Client: My target is a DUF6314 domain-containing protein from Alphaproteobacteria. The site is a stretch of strands and adjoining loops, mixing hydrophobic and charged side chains.

Target sequence: MRLAEFEGRWRIDREIDDHLTGQKGRFEGAALFAPVADGLLYSENGVLSLGGQEMRAERRYLWRESGQGAQLLFADGRPFHFVDLTIPQPEASHDCPPDWYEVAYDFTAWPNWHATWHVTGPRKDYTMVSAFSRAGPLPK

Starting nanobody: QLQLVESGGGLVQAGGSLRLSCTASGSNYDLGWFRQGPGKEREFVAVILYVGGATYYVDSVKGRFTISRDNAKNTLYLQMNSLKSEDTAVYYCAALSGFPIGVDYWGKGTRVTVSS

Predicted complex (target, then binder):
């Protein structure tokens, strides 16, 4: 995979299992990978439904071009994790004590792809699966 | 222990703006704003995650309110624009450990009054 292949608009369907409460959540939304000087600015927005409540949700990352993949950065420039785009199913982690974040990507059915997050800590234990598909027809 | 100190509340006319601040010791919490209007239960307003910076908003404030944080200053902000009389409430800073709105610690609150 090359980072440039992510450019454009995506649909997101995200399923959340909160293992501490037994509640399930759903997020439906859209993402955009937009070109910037050294990579793609990832932005997403949509609606999270959890426990009977609906919430408008937004998120941004920089996917910075970095060798064989992308270095993800938070919006404020702090490092997040690296995605090796030469691997069909790359994995990464992020240590944010007392919590621990793990992610697994799956690009094997491109252009459909998904990311699975496991987040654990003293008061967190949830799984989040984000499924991405292209938004509308691709021109040439 | 985590300490949460809000400021920036006050009286404002409808259509006006206010900026709330909250100083939070301990920068690795997800942080948020909740509010309690007259005769109402406390309700979720907005949350910003520590990891990833994802933001969540109640639908009634989407597009009008902006949550942000400065982790270096341990400060949470709520920019409130296009204020309406229904935004009148005591606004509470909150530190969260539960996804996405599970509150561990509350501030004492700051009052926002929106006159019509």
């Amino acid at each position: 995979m090359r980072l440039a292949e992510f450019e454009g608009r995506w649909r997101i369907d995200r399923e959340i299992d909160d293992h501490l409460t037994g509640q399930k959540g759903r997020f439906e939304g859209a993402a955009l990978f937009a070109p910037v000087a050294d990579g793609l600015l990832y932005s997403e927005n949509g609606v999270l439904s959890l426990g009977g409540q609906e919430m408008r949700a937004e998120r941004r990352y920089l996917w910075r071009e970095s060798g064989q993949g992308a270095q993800l950065l938070f919006a404020d420039g702090r490092p997040f994790h690296f995605v090796d785009l030469t691997i069909p199913q790359p994995e990464a982690s992020h240590d944010c004590p007392p919590d621990w974040y793990e992610v697994a990507y799956d690009f094997t059915a491109w252009p459909n792809w998904h990311a699975t997050w496991h987040v654990t800590g003293p008061r967190k234990d949830y799984t989040m699966v984000s499924a991405f598909s292209r938004a509308g027809p691709l021109p040439k | 222990q985590l300490q949460l100190v809000e400021s920036g509340g006050g009286l404002v006319q409808a259509g006006g703006s206010l900026r709330l601040s909250c100083t939070a010791s301990g920068s690795n919490y997800d942080l948020g704003w909740f509010r309690q209007g007259p005769g109402k239960e406390r309700e979720f307003v907005a949350v910003i995650l520590y990891v990833g910076g994802a933001t969540y908003y109640v639908d009634s404030v989407k597009g009008r309110f902006t949550i942000s944080r400065d982790n270096a200053k341990n400060t949470l902000y709520l920019q409130m624009n296009s204020l309406k009389s229904e935004d009148t409430a005591v606004y509470y800073c909150a530190a969260l450990s539960g996804f996405p709105i599970g509150v561990d610690y509350w501030g004492k609150g700051t009052r926002v009054t929106v006159s019509s």

Consultant: The structures and binding effects here are all computed, not measured. Numbering runs sequentially along each chain, without an antibody scheme.

Client: What happens with L49Y in CDR2 plus F99L in CDR3?

Consultant: That variant ranks far worse. Binder Leu49 only grazes target Arg59, and tyrosine finds no lasting contact. Leu99 keeps phenylalanine's partners, target Ile16 and Tyr126, and its backbone hydrogen-bonds to Asp18. Leucine may fill that space less well, but either change could be responsible.

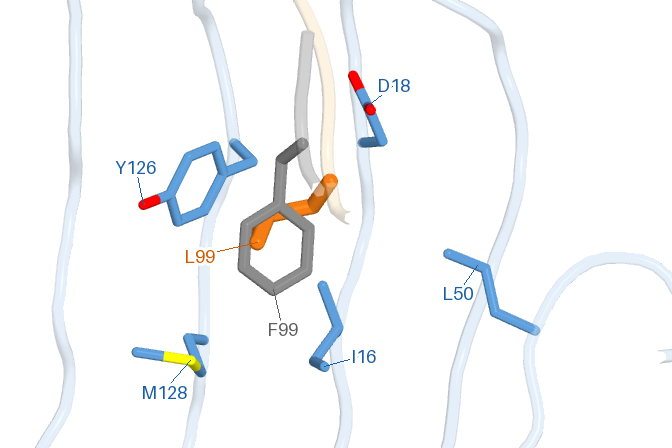
F99L beside target Ile16, Asp18 and Tyr126, with the old side chain gray, the new one orange and target residues blue. Each close-up shows one of several predicted models, with close polar atoms joined by dashes; some don't hold up in repeat predictions, and the text doesn't count them.

Client: And G102R in CDR3?

Consultant: It ranks better and becomes the working design. Glycine has no steady contact, whereas arginine reaches target Thr21. That reach may help, although contacts elsewhere also shift.

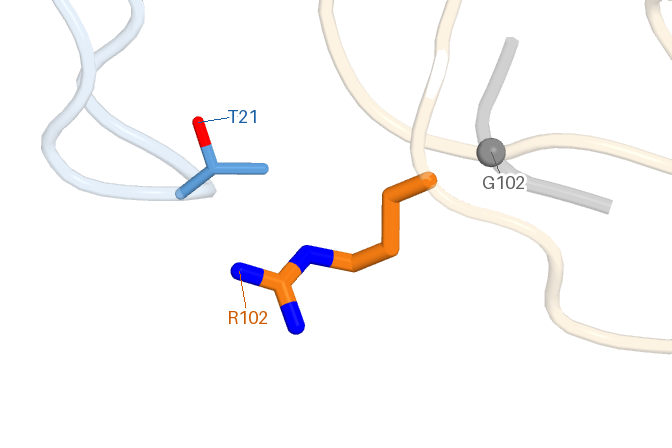
G102R with target Thr21.

Client: What about I101T next door?

Consultant: It is predicted to be neutral, so isoleucine stays. Binder Ile101 rests against target Leu50 and Met55, which the smaller threonine only brushes. That packing appears dispensable.

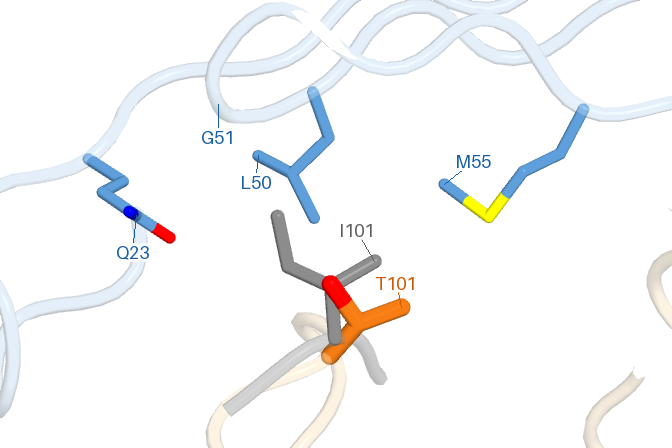
I101T near target Gln23, Leu50 and Met55.

Client: How does Y56N, just past CDR2, fare?

Consultant: The modelled interface deteriorates sharply. Binder Tyr56 lies across target Leu48, Met55 and Ala57, a hydrophobic patch suited to a broad ring. Small, polar asparagine probably cannot cover it, though this variant's placement is too uncertain to describe new contacts.

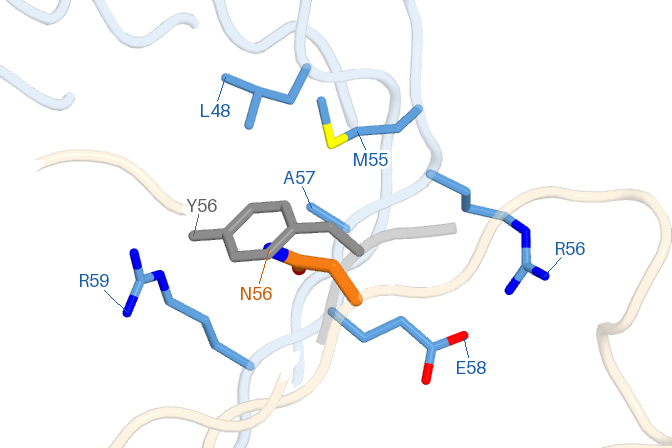
Y56N with target Leu48, Met55 and Ala57.

Client: Suppose CDR3 takes G98I and P100L together?

Consultant: The pair ranks far lower. Binder Gly98 makes a backbone-to-backbone hydrogen bond with target Arg123; isoleucine instead presses against Asp18 and Tyr126, and binder Phe99 loses its backbone bond to Asp18. Leu100 meets target Met55, which proline only skims. Crowding at 98 is plausible, but this variant cannot separate the changes.

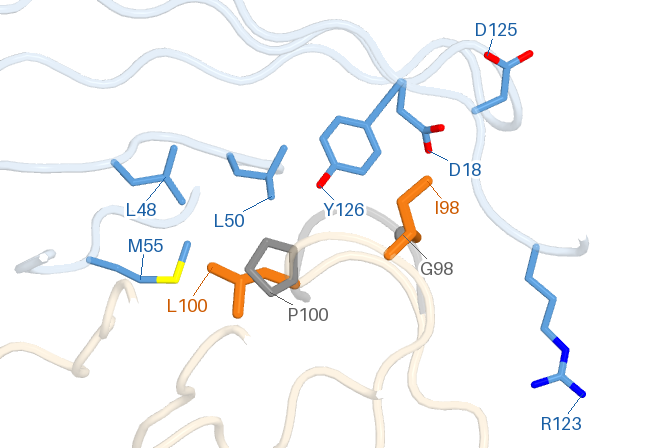
G98I and P100L among target Asp18, Met55, Arg123 and Tyr126.

Client: What does Y29I do in CDR1?

Consultant: The ranking hardly moves, and tyrosine stays. Binder Tyr29 leans on target Arg123, while isoleucine has no stable partner. Binder Val51 gains contact with target Phe80 and His94, which may compensate.

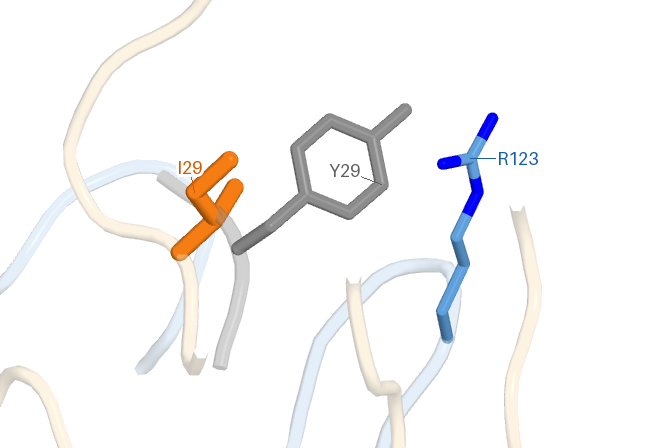
Y29I with target Arg123.

Client: And G98Q on its own?

Consultant: It is predicted to bind more weakly. Glutamine hydrogen-bonds to target Asp18 and the Asp125 backbone, and touches Leu20, Lys124 and Tyr126. Yet glycine's bond to target Arg123 disappears, and binder Phe99 loses its hold on Asp18 and Tyr126. The added contacts seem to come at the cost of the loop's fit.

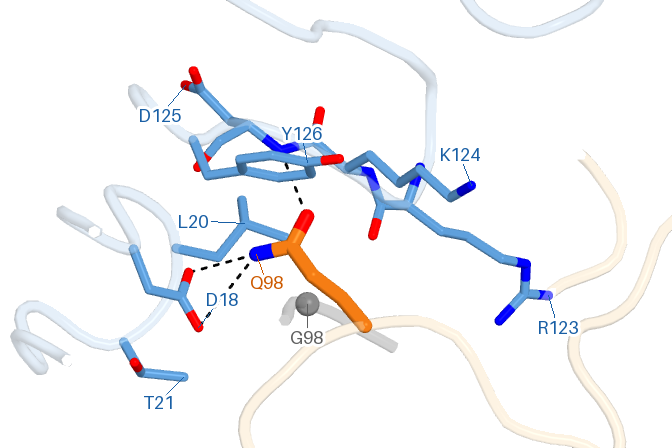
G98Q among target Asp18, Leu20 and Arg123 through Tyr126.

Client: How about T55V, at the end of CDR2?

Consultant: It ranks about level and is not kept. Both residues pair their backbone with that of target Glu58, and valine adds some packing there. Threonine's hydroxyl therefore looks unnecessary.

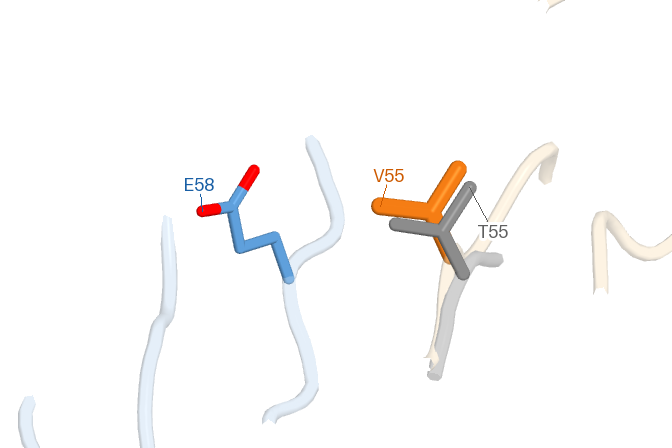
T55V with target Glu58.

Client: And its neighbour, A54Q?

Consultant: That is predicted to be strongly deleterious. Binder Ala54 sits against target Arg59; glutamine keeps that contact and adds a hydrogen bond to it. The contacts do not explain the drop, though a longer side chain may be hard to accommodate beside the paired backbones.

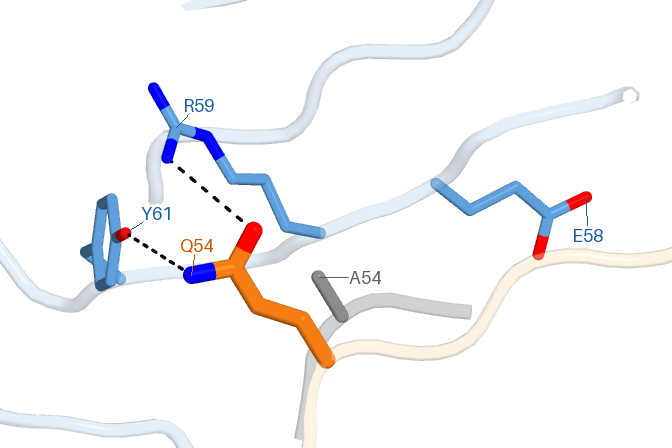
A54Q near target Glu58, Arg59 and Tyr61.

Client: What if Y29E is combined with I101T?

Consultant: The modelled interface improves, and both changes enter the working design. Glu29 replaces tyrosine's packing against target Arg123 with a salt bridge. Thr101 gives up isoleucine's contact with target Met55, keeps Leu50 and hydrogen-bonds to Gln23. Since I101T alone is neutral, the charge pairing is a likely contributor, but Y29E is not assessed alone and may depend on its partner.

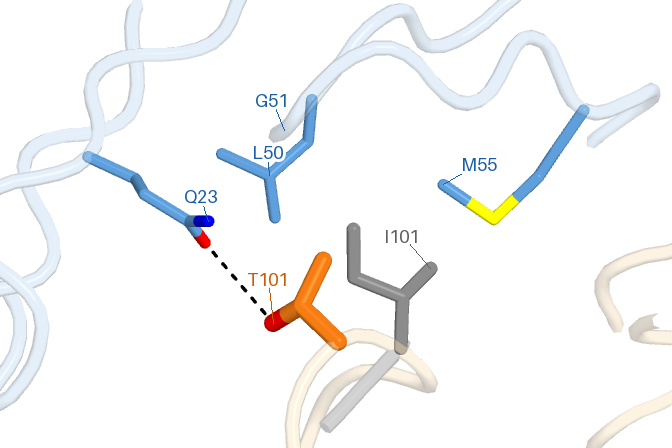
I101T beside target Gln23, Leu50 and Met55.

Client: What comes of P100I in CDR3?

Consultant: This variant is predicted to bind more tightly and becomes the working design. Proline touches target Met55, while isoleucine spans both Leu50 and Met55, a good match for a branched hydrophobic side chain. Backbone hydrogen bonds also form from binder Leu96 and Gly98 to target Arg123, and from binder Phe99 to target Asp18. Removing proline's constraint may let the loop settle.

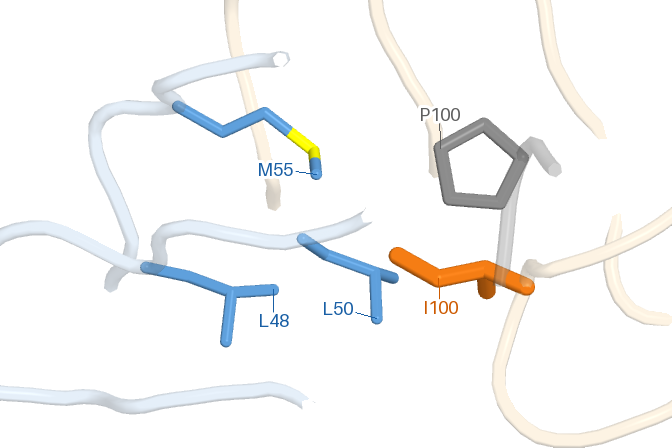
P100I with target Leu48, Leu50 and Met55.

Client: And T55P, back in CDR2?

Consultant: It ranks much the same, so threonine stays. Proline lacks an amide hydrogen and loses the backbone bond to target Glu58, resting against that residue instead. Even this bond appears replaceable.

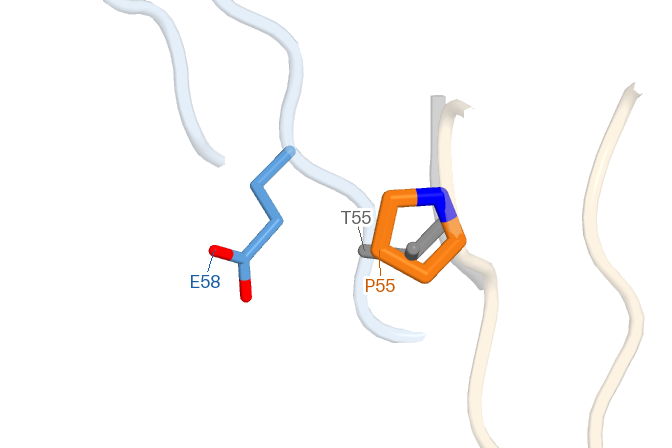
T55P with target Glu58.

Client: How does R102K compare?

Consultant: The prediction is neutral, and arginine remains. In this working design, binder Arg102 only grazes target Leu20 and Thr21, and lysine just brushes Thr21. Either long, positive side chain seems adequate at this edge.

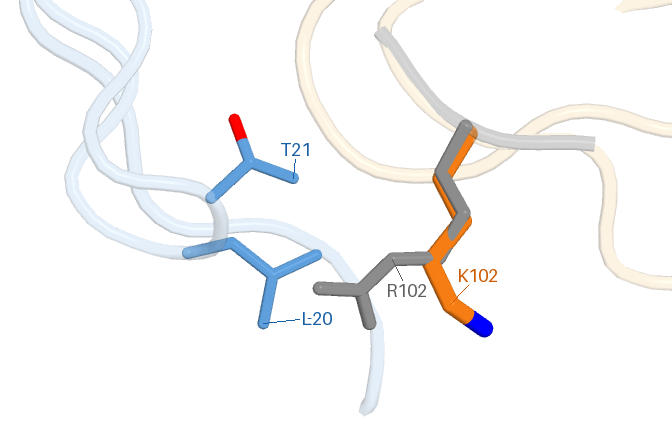
R102K near target Leu20 and Thr21.

Client: What about Y56R?

Consultant: It ranks far worse. Like tyrosine, arginine contacts target Leu48, Met55 and Ala57, and it adds a hydrogen bond to the Glu58 backbone. However, binder Phe99 loses target Met128, and binder Ile100 loses target Met55. A flexible, charged chain is probably a poor substitute for a ring on this hydrophobic surface.

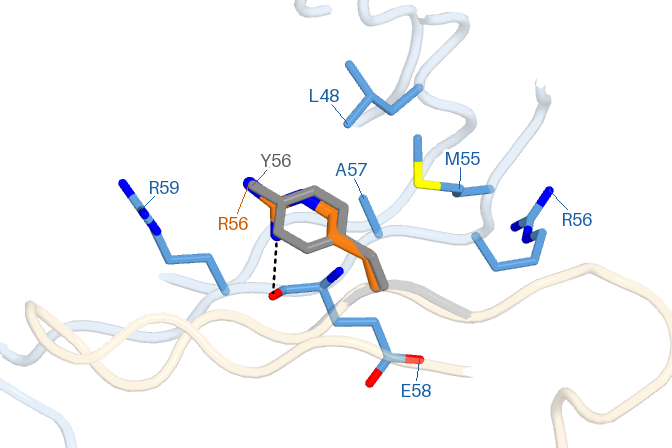
Y56R with target Leu48, Met55, Ala57 and Glu58.

Client: And G98E?

Consultant: Predicted binding is much weaker. Glutamate retains glycine's backbone bond to target Arg123, but pushes against Asp18, Leu20 and Lys124, bringing its negative charge close to that of Asp18. Binder Phe99 again loses its bond to that aspartate. Repulsion probably adds to the crowding suspected with isoleucine and glutamine.

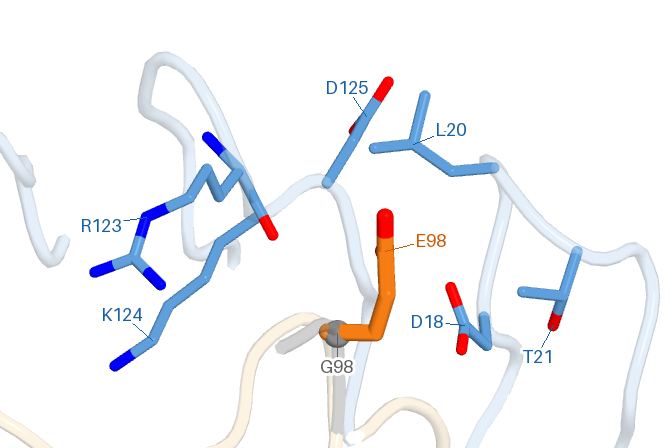
G98E among target Asp18, Leu20, Arg123 and Lys124.

Client: Which design ranks highest overall?

Consultant: The one carrying Y29E, P100I, I101T and G102R. It ranks far better than the start, and its interface is predicted with confidence.

Its sequence: QLQLVESGGGLVQAGGSLRLSCTASGSNEDLGWFRQGPGKEREFVAVILYVGGATYYVDSVKGRFTISRDNAKNTLYLQMNSLKSEDTAVYYCAALSGFITRVDYWGKGTRVTVSS

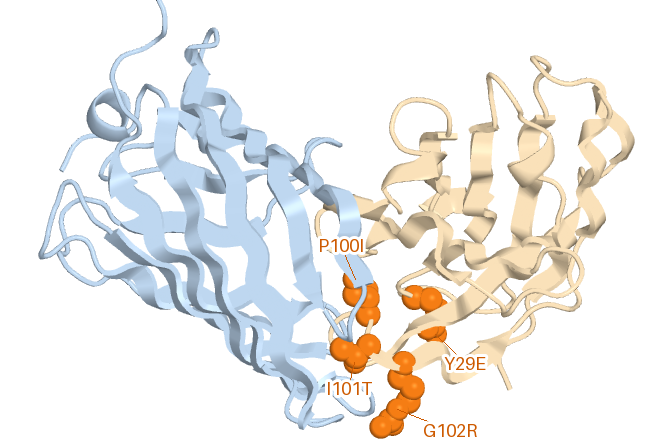
The whole final complex, with the target pale blue, the binder pale orange and side chains that differ from the start as orange spheres.

Client: So what does this target want from a binder?

Consultant: The predictions favor hydrophobic cover for its strands. That means aromatic Tyr56 over target Leu48, Met55 and Ala57, and branched Ile100 on target Leu50 and Met55. Binder Phe99 lies against target Ile16, Leu48, Tyr126 and Met128, although no variant isolates its contribution.

Around that core, they favor complementary charge: binder Glu29 and Asp104 pair with target Arg123, and binder Asp30 with target Lys124. The backbones of binder Thr55 and Tyr57 bond to the target strand at Glu58 and Arg56. There is latitude at binder position 55, while 101 accepts isoleucine or threonine and 102 arginine or lysine.

They also favor keeping binder Ala54 and Gly98 small. Avoid bulk at those positions, negative charge beside target Asp18, and small polar or charged replacements for Tyr56, even when the change offers an extra hydrogen bond.